The target was the phage gp6-like head-tail connector protein from Caulobacteraceae.

Target sequence: MAQPVTVAEAKLFLRVEHEVEDGLIQTLIAAAQAKVEGDVGLSLTSTSPAPLRLAILMLVLRAYERGEAVEIQPVEGWIAPYRVVRL

Starting nanobody, numbered sequentially along the chain: QVQLQESGGGLVQAGGSLRLSCAASERLSSIHNIGWYRQAPGKEREFVATIWRSGGTVYADSVKGRFTISRDNAKNTVYLQMNSLKPEDTAVYYCAAVLILRGRRVAYWGQGTQVTVSS

The two are predicted to dock like this:
């Protein structure tokens, strides 16, 4: 299953050139992806809409730079149009 | 430039505990984040836990609830408290530090400490 955001893409976004933190960055991507998927009710892939992929990247950026927990609020406006109706 | 020295590894029975230490040659306030990675024989190095200068922490799913990362700024040391150890936690544990030097992220590894968990 193709990931919506790869470690290589995240590293470009974060401007990280070394491999030391690849495992940390993958952990942050997984956490951010889970938060976005949980909020919108969809599984995401590499072909998912750009706002959803960007939301993942922004959450990774915030967590990586600030050492903060991954929370959906900073990206809520970008992803809300994609939310699936839940009963 | 930054030297990291791990200690506290050893042999422990399953269910036991160990505390790893990573002493840094620089003040912890100068380090953006410092964390632990581990590598078992024949496997790729995997992320364990990291702590940021802010005090924030992140853990790999495989260790959440069992491992705790913490820091002591006065001693320039980061700790990994490992509880409820399992044979699959057997690995060489490395600490790694990242500094931001004029906008560039520079990373340093320690030499590693062996943790062996017997069943």
């Amino acid at each position: 299953m193709a990931q919506p955001v790869t470690v290589a893409e995240a590293k470009l976004f974060l401007r990280v050139e070394h491999e030391v933190e690849d495992g940390l960055i993958q952990t942050l991507i997984a956490a951010a992806q889970a938060k976005v998927e949980g909020d919108v009710g969809l599984s995401l892939t590499s072909t998912s809409p750009a706002p959803l992929r960007l939301a993942i990247l922004m959450l990774v950026l915030r967590a990586y730079e600030r050492g903060e927990a991954v929370e959906i609020q900073p990206v809520e406006g970008w992803i809300a149009p994609y939310r699936v109706v839940r009963l | 430039q930054v030297q990291l020295q791990e200690s506290g590894g050893g042999l422990v029975q399953a269910g036991g505990s160990l505390r790893l230490s990573c002493a840094a040659s620089e003040r912890l306030s100068s380090i953006h984040n410092i964390g632990w990675y581990r590598q078992a024989p024949g496997k790729e190095r995997e992320f364990v836990a990291t702590i940021w200068r802010s005090g924030g922490t992140v853990y790999a799913d495989s260790v959440k609830g069992r491992f705790t990362i913490s820091r002591d700024n006065a001693k320039n040391t980061v700790y990994l408290q490992m509880n409820s150890l399992k044979p699959e936690d057997t690995a060489v544990y490395y600490c790694a530090a990242v500094l931001i030097l004029r906008g560039r992220r520079v990373a340093y590894w320690g030499q590693g400490t062996q943790v062996t968990v017997s069943s």

All structures and changes in binding described here were computed, and none was measured.

The nanobody mutation p.Gly56Ser, in CDR2, was predicted to impair binding. Gly56 had only grazed target Gly67, whereas serine packed against it and hydrogen-bonded to its backbone. Nearby, however, binder Ser54 lost its hydrogen bond to the backbone of target Arg66, which may have outweighed the gain. The starting design remained the parent, the best design so far and the basis of the next mutant.

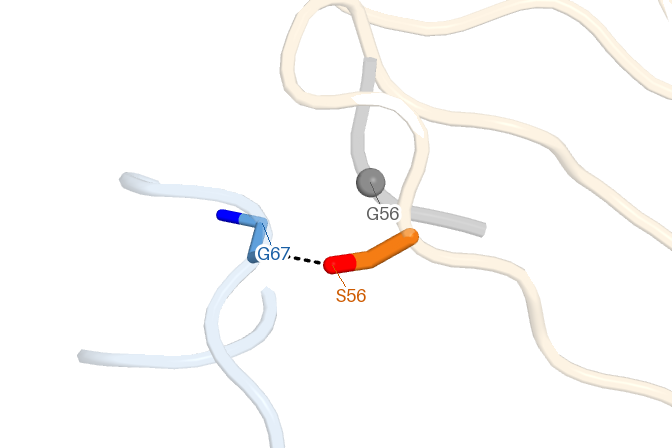
The p.Gly56Ser site beside target Gly67, with close-ups showing the old side chain in gray, the new one in orange and target residues in blue. Dashes in these pictures mark polar contacts in a single prediction; some don't hold up in repeat predictions, and the text doesn't count them.

Predicted affinity rose with p.Thr57Asn/p.Ala107Phe. In CDR3, Ala107 had rested against target His18 and Val20, and the larger phenylalanine also reached Glu21. That glutamate lost a hydrogen bond to binder Asn33 but gained a salt bridge with binder Arg105. Since Asn57 in CDR2 made no lasting contact, the aromatic ring seemed the likelier contributor, although this mutant did not separate the two. Both mutations were carried forward.

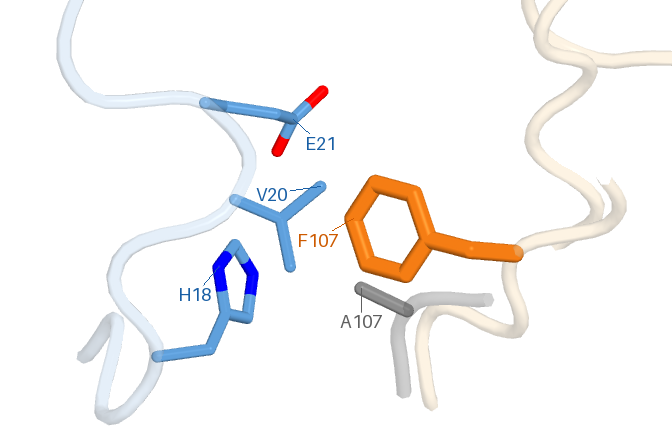
The p.Ala107Phe mutation with target His18, Val20 and Glu21.

The mutant p.Trp52Ser/p.Arg105Trp was predicted to bind far more weakly. In the parent, CDR2 Trp52 lay against target Leu24, Ala63 and Gly67, while CDR3 Arg105 paired with target Glu21 and hydrogen-bonded to Tyr64. The mutant could not be placed reliably on the target, so its contacts were unknown. It had given up both a broad nonpolar surface and a positive charge, and either loss might have been responsible.

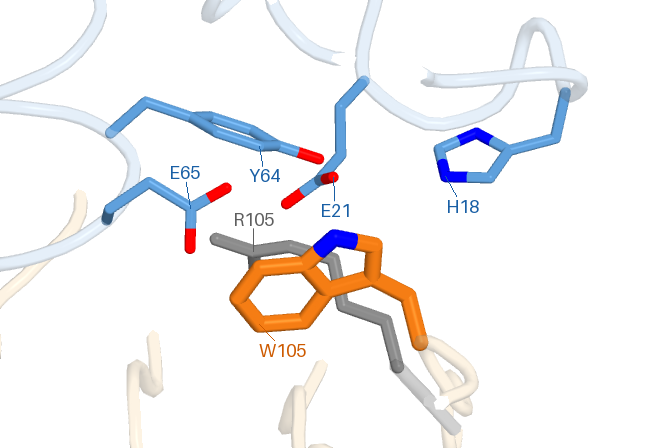
The p.Arg105Trp mutation, overlaid on the parent's pose, with target His18, Glu21, Tyr64 and Glu65.

On its own, p.Trp52Leu was predicted to be deleterious. Leucine still touched target Gly67 but fell short of Leu24 and Ala63, which the larger indole had reached. New hydrogen bonds from binder His32 and Ser54 to the target backbone, at Tyr64 and Gly67 respectively, apparently did not repay the lost packing.

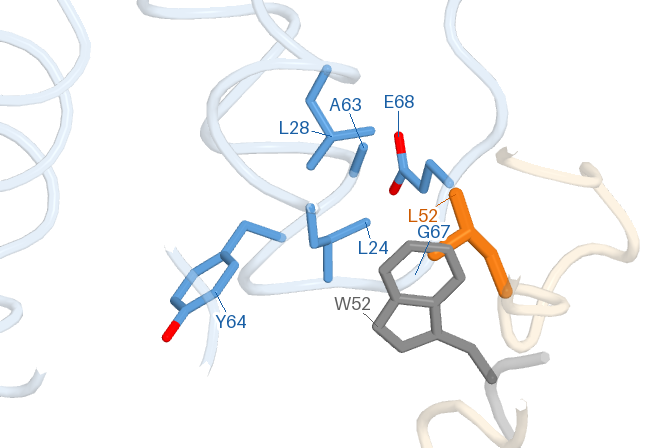
The p.Trp52Leu mutation among target Leu24, Leu28, Ala63, Tyr64, Gly67 and Glu68.

With p.Trp52Phe, predicted affinity also fell. Phenylalanine kept only the Gly67 contact, and binder Phe47 in the framework came away from target Thr27. An aromatic ring was evidently not sufficient in this parent, where the reach of tryptophan toward the target helices seemed to matter. Trp52 was retained.

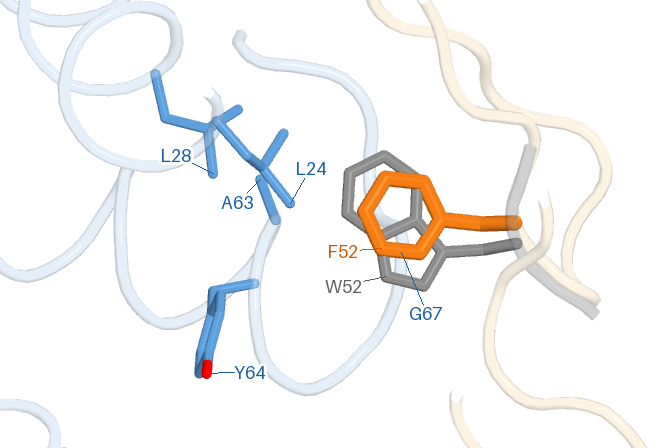
The p.Trp52Phe mutation among target Leu24, Leu28, Ala63, Tyr64 and Gly67.

The pair p.Thr50Tyr/p.Phe107Ile was predicted to impair binding severely. In CDR2, Tyr50 packed against target Leu24, which threonine had scarcely reached, but binder Trp52 lost its own contact with that leucine. Ile107 kept target Glu21 while losing His18 and Val20. Competition for Leu24 and poorer coverage by the branched isoleucine were both plausible causes.

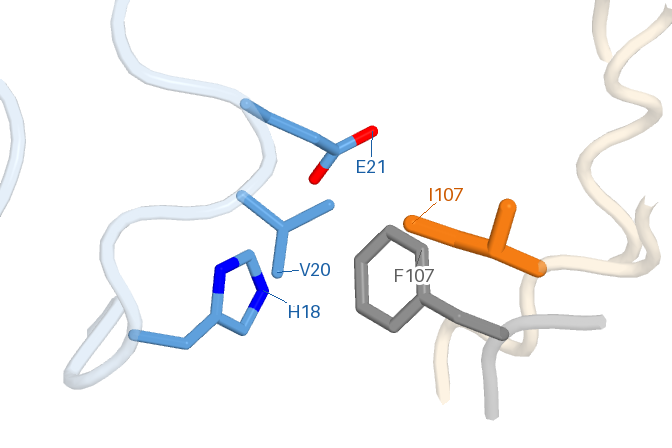
The p.Phe107Ile mutation with target His18, Val20 and Glu21.

In CDR1, p.His32Tyr was predicted to weaken binding. His32 had lain against target Glu65 and hydrogen-bonded to its backbone, whereas tyrosine made only glancing contact. The longer phenol probably could not put a polar group where the compact imidazole had held one.

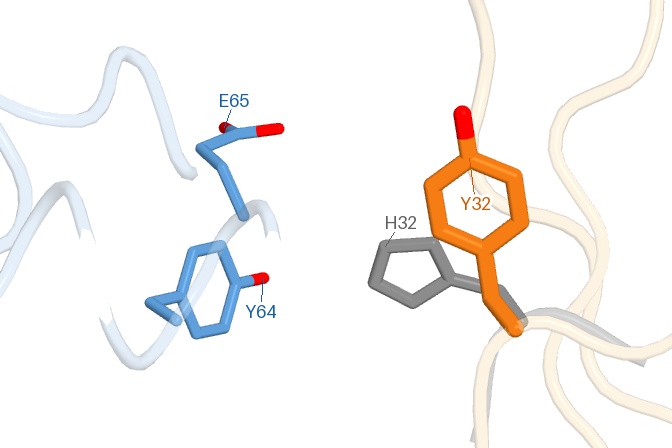
The p.His32Tyr mutation beside target Tyr64 and Glu65.

Predicted affinity fell sharply for p.Trp52Phe/p.Arg105Ile. No dependable model of the complex emerged, but isoleucine could supply neither the charge that Arg105 had offered target Glu21 nor its side-chain hydrogen bonds to Tyr64. Because p.Trp52Phe alone had been less damaging, the removal of arginine appeared to carry a cost of its own.

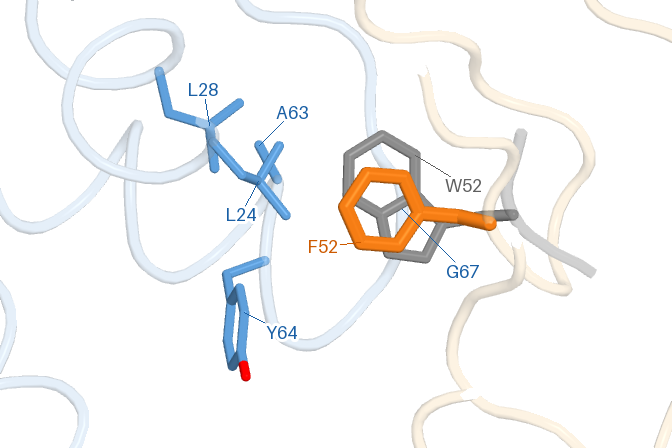
The p.Trp52Phe site of this double mutant, with target Leu24, Leu28, Ala63, Tyr64 and Gly67.

The combination p.Trp52Phe/p.Phe107Ala was predicted to be strongly deleterious. Phe52 touched target Tyr64 and Gly67 but not Leu24 or Ala63, and Ala107 retained only Val20. Binder Asn33 regained its hydrogen bond to target Glu21, while Arg105 lost both its salt bridge and its bond to the Tyr64 backbone. Comparison with p.Trp52Phe alone suggested that Phe107 mattered, perhaps by supporting Arg105 as well as through its own packing.

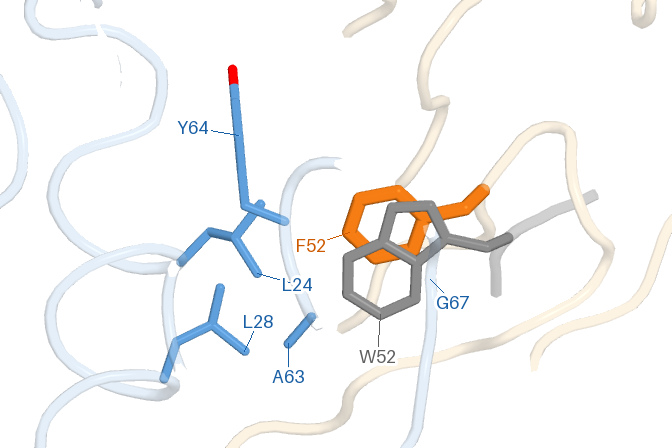
Target Leu24, Leu28, Ala63, Tyr64 and Gly67 around the p.Trp52Phe mutation.

The CDR2 mutation p.Ser54Gly was predicted to be neutral. Serine's hydrogen bond to the backbone of target Gly67 disappeared, and glycine made no persistent contact in its place. That bond therefore seemed to be worth little, as is common where water can satisfy the same groups. The parent was unchanged.

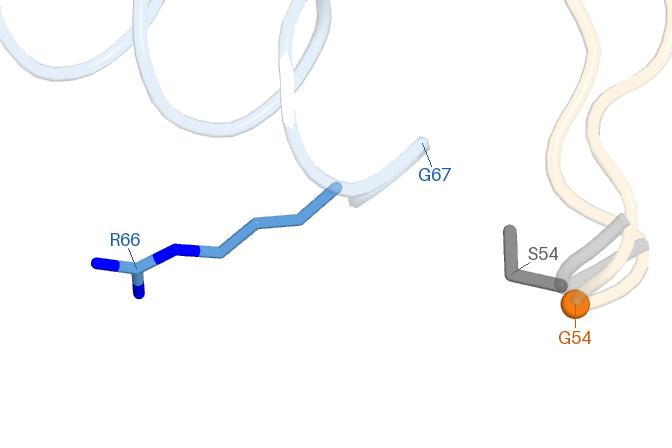
The p.Ser54Gly site beside target Arg66 and Gly67.

The mutant p.Asn33Arg was predicted to bind more weakly. Asn33 in CDR1 had no stable partner in the parent, and arginine formed a salt bridge with target Glu65. The nanobody shifted, however, parting Arg105 from target Glu21, Phe47 from target Thr27 and Ser54 from its bond with target Gly67. The new ion pair apparently came at the expense of a better overall fit.

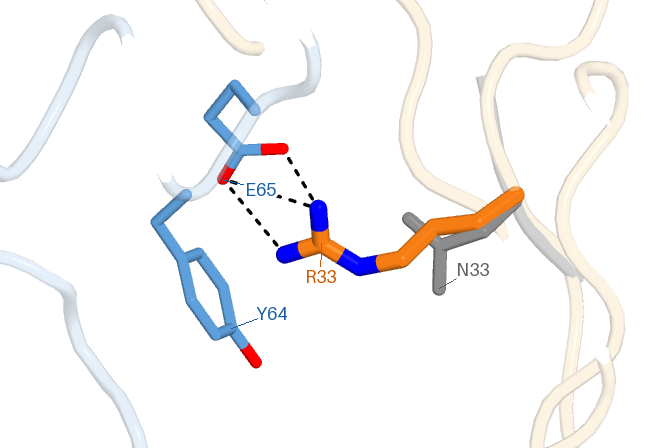
The p.Asn33Arg mutation near target Tyr64 and Glu65, with the parent overlaid on the mutant's pose.

Together, p.Trp52Leu/p.Val58Tyr were predicted to improve binding. Val58 in CDR2 had touched only target Leu28, whereas tyrosine extended across Leu28, Ala31 and Val70 and hydrogen-bonded to the Val70 backbone. Leu52 lay against target Ala63 and Gly67, binder His32 bonded to the Tyr64 backbone, and the main chain of binder Ser54 bonded to that of Gly67. Since p.Trp52Leu alone had been unfavorable, the gain pointed to Tyr58, whose ring and hydroxyl suited a nonpolar patch bordered by accessible backbone. This double mutant became the parent.

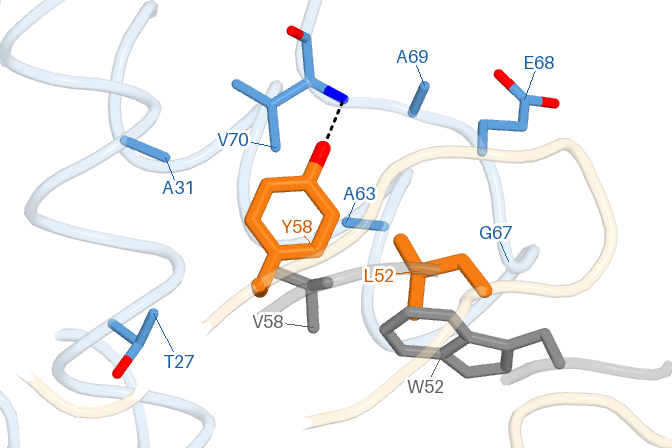
The p.Trp52Leu/p.Val58Tyr mutations with target Thr27, Ala31, Ala63 and Gly67 through Val70.

Predicted affinity fell with p.Arg105His. Histidine preserved the packing and hydrogen bonding at target Glu21 and Tyr64, but the salt bridge to Glu21 became an ordinary hydrogen bond. As histidine is mostly uncharged at neutral pH, the result suggested that the positive charge of arginine was itself valuable.

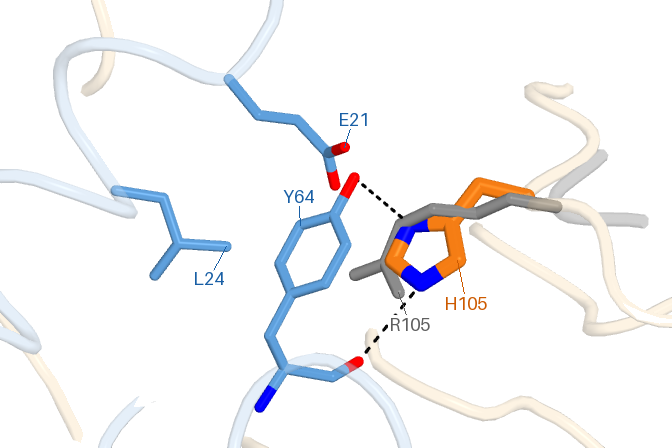
The p.Arg105His mutation with target Glu21, Leu24 and Tyr64.

The mutant p.His32Tyr/p.Thr50Tyr was predicted to bind much more weakly. Tyr32 lost the contacts that histidine had made with target Tyr64, Glu65 and Arg66. Tyr50 again reached target Leu24, while binder Tyr58 lost its hydrogen bond to target Val70. Both mutants containing Tyr50 had thus lost a neighboring CDR2 contact, which hinted at crowding, although that mutation was never examined alone.

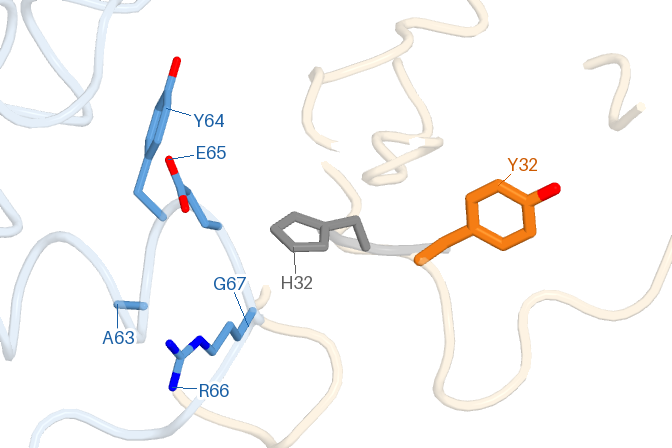
The p.His32Tyr mutation beside target Ala63 through Gly67.

For p.Ser54Gly/p.Tyr58Asn, predicted affinity dropped steeply. Gly54 kept the main-chain hydrogen bond with target Gly67, but Asn58 touched only Leu24, abandoning Leu28, Ala31 and Val70. Given the earlier neutrality of p.Ser54Gly, the likelier cause was that the short, polar asparagine could not span the patch covered by tyrosine.

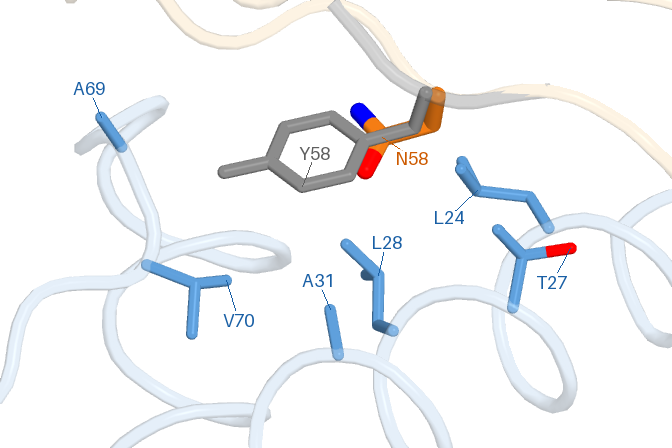
The p.Tyr58Asn mutation with target Leu24, Thr27, Leu28, Ala31, Ala69 and Val70.

The single mutation p.Tyr58Thr was predicted to be highly deleterious. Threonine reached only target Thr27, forfeiting the packing on Leu28, Ala31 and Val70 and the bond to the Val70 backbone. New contacts from binder Ser54 to target Glu68 and Ala69 did not compensate. This mutant isolated the importance of Tyr58, which stayed in the parent.

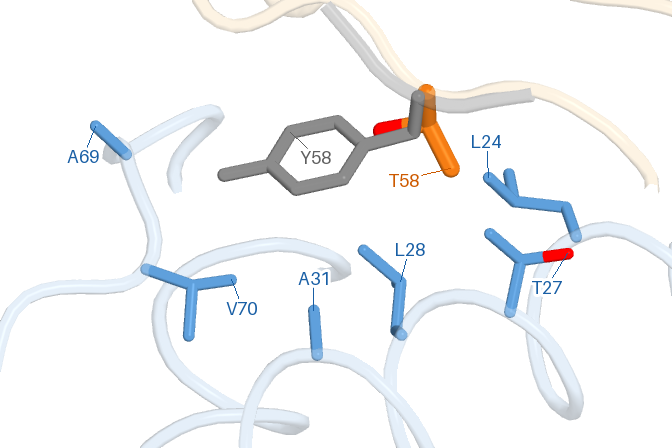
The p.Tyr58Thr mutation with target Leu24, Thr27, Leu28, Ala31, Ala69 and Val70.

Introduced into the parent bearing Leu52 and Tyr58, p.Ser54Gly was predicted to be beneficial. The serine side chain's bond to target Gly67 was lost, the main-chain bond remained and nothing was gained, so the contacts did not explain the improvement. Glycine may have eased the loop conformation needed for that main-chain bond, which had been absent from the parent in which the same mutation was neutral. Gly54 was carried forward.

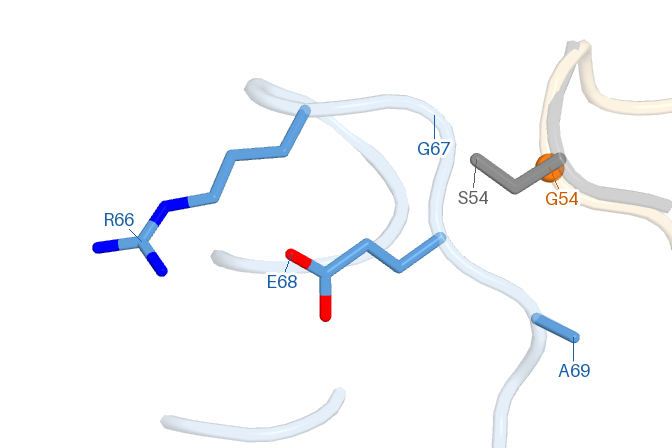
The p.Ser54Gly site beside target Arg66, Gly67, Glu68 and Ala69.

The pair p.Gly54Ile/p.Gly56Phe was predicted to impair binding greatly. Ile54 packed against target Gly67 and Glu68, and Phe56 against Glu68 and Ala69, but the main-chain bond to Gly67 was lost, as was the packing of binder Arg105 on target Glu21. Bulk at one or both positions probably prevented the close approach of the two backbones, and neither mutation was kept.

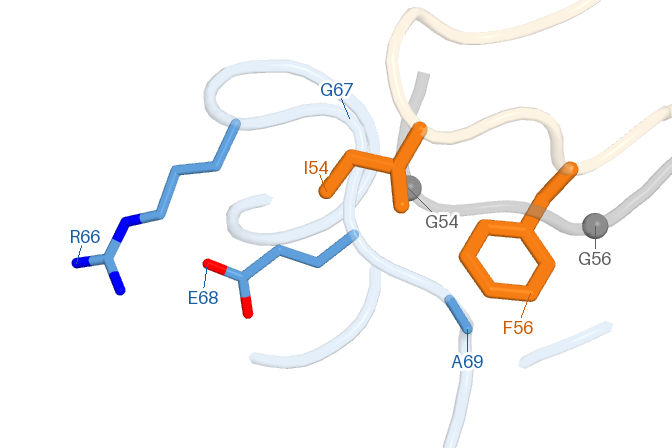
The p.Gly54Ile/p.Gly56Phe mutations beside target Arg66, Gly67, Glu68 and Ala69.

The best design overall carried p.Trp52Leu/p.Ser54Gly/p.Thr57Asn/p.Val58Tyr/p.Ala107Phe. It was predicted to bind far more tightly than the starting nanobody, and its interface was modelled with confidence.

Final sequence: QVQLQESGGGLVQAGGSLRLSCAASERLSSIHNIGWYRQAPGKEREFVATILRGGGNYYADSVKGRFTISRDNAKNTVYLQMNSLKPEDTAVYYCAAVLILRGRRVFYWGQGTQVTVSS

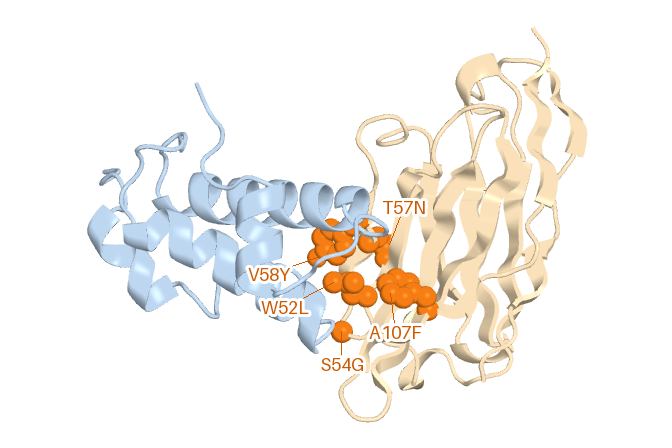
The final complex, with the target in pale blue, the nanobody in pale orange and side chains that differ from the start as orange spheres.

Taken together, the predictions favored a binder with aromatic side chains on separate patches of this target and a well-placed positive charge. Tyrosine at binder position 58 covered target Leu28, Ala31 and Val70 and bonded to the backbone, phenylalanine at 107 covered target Val20 and Glu21, and arginine at 105 linked target Glu21 and Tyr64. Framework Phe47 and Trp109, which were never varied, added packing on the target helix around Leu24 and on Val20, respectively.

Along target Tyr64 to Gly67, the predictions favored hydrogen bonds to the backbone, supplied by binder His32, Arg53 and the main chain of Gly54. Position 52 was best served by a nonpolar side chain that reached target Ala63: tryptophan did so alongside Val58, and leucine sufficed alongside Tyr58, where tryptophan was not tried. The changes to avoid were smaller residues at 58 or 107, loss of the charge at 105, tyrosine at 32, arginine at 33, replacement of Gly56 and, less certainly, bulk at 50 or 54. Several of these made a new contact but still lowered predicted affinity, apparently because they displaced a more useful one.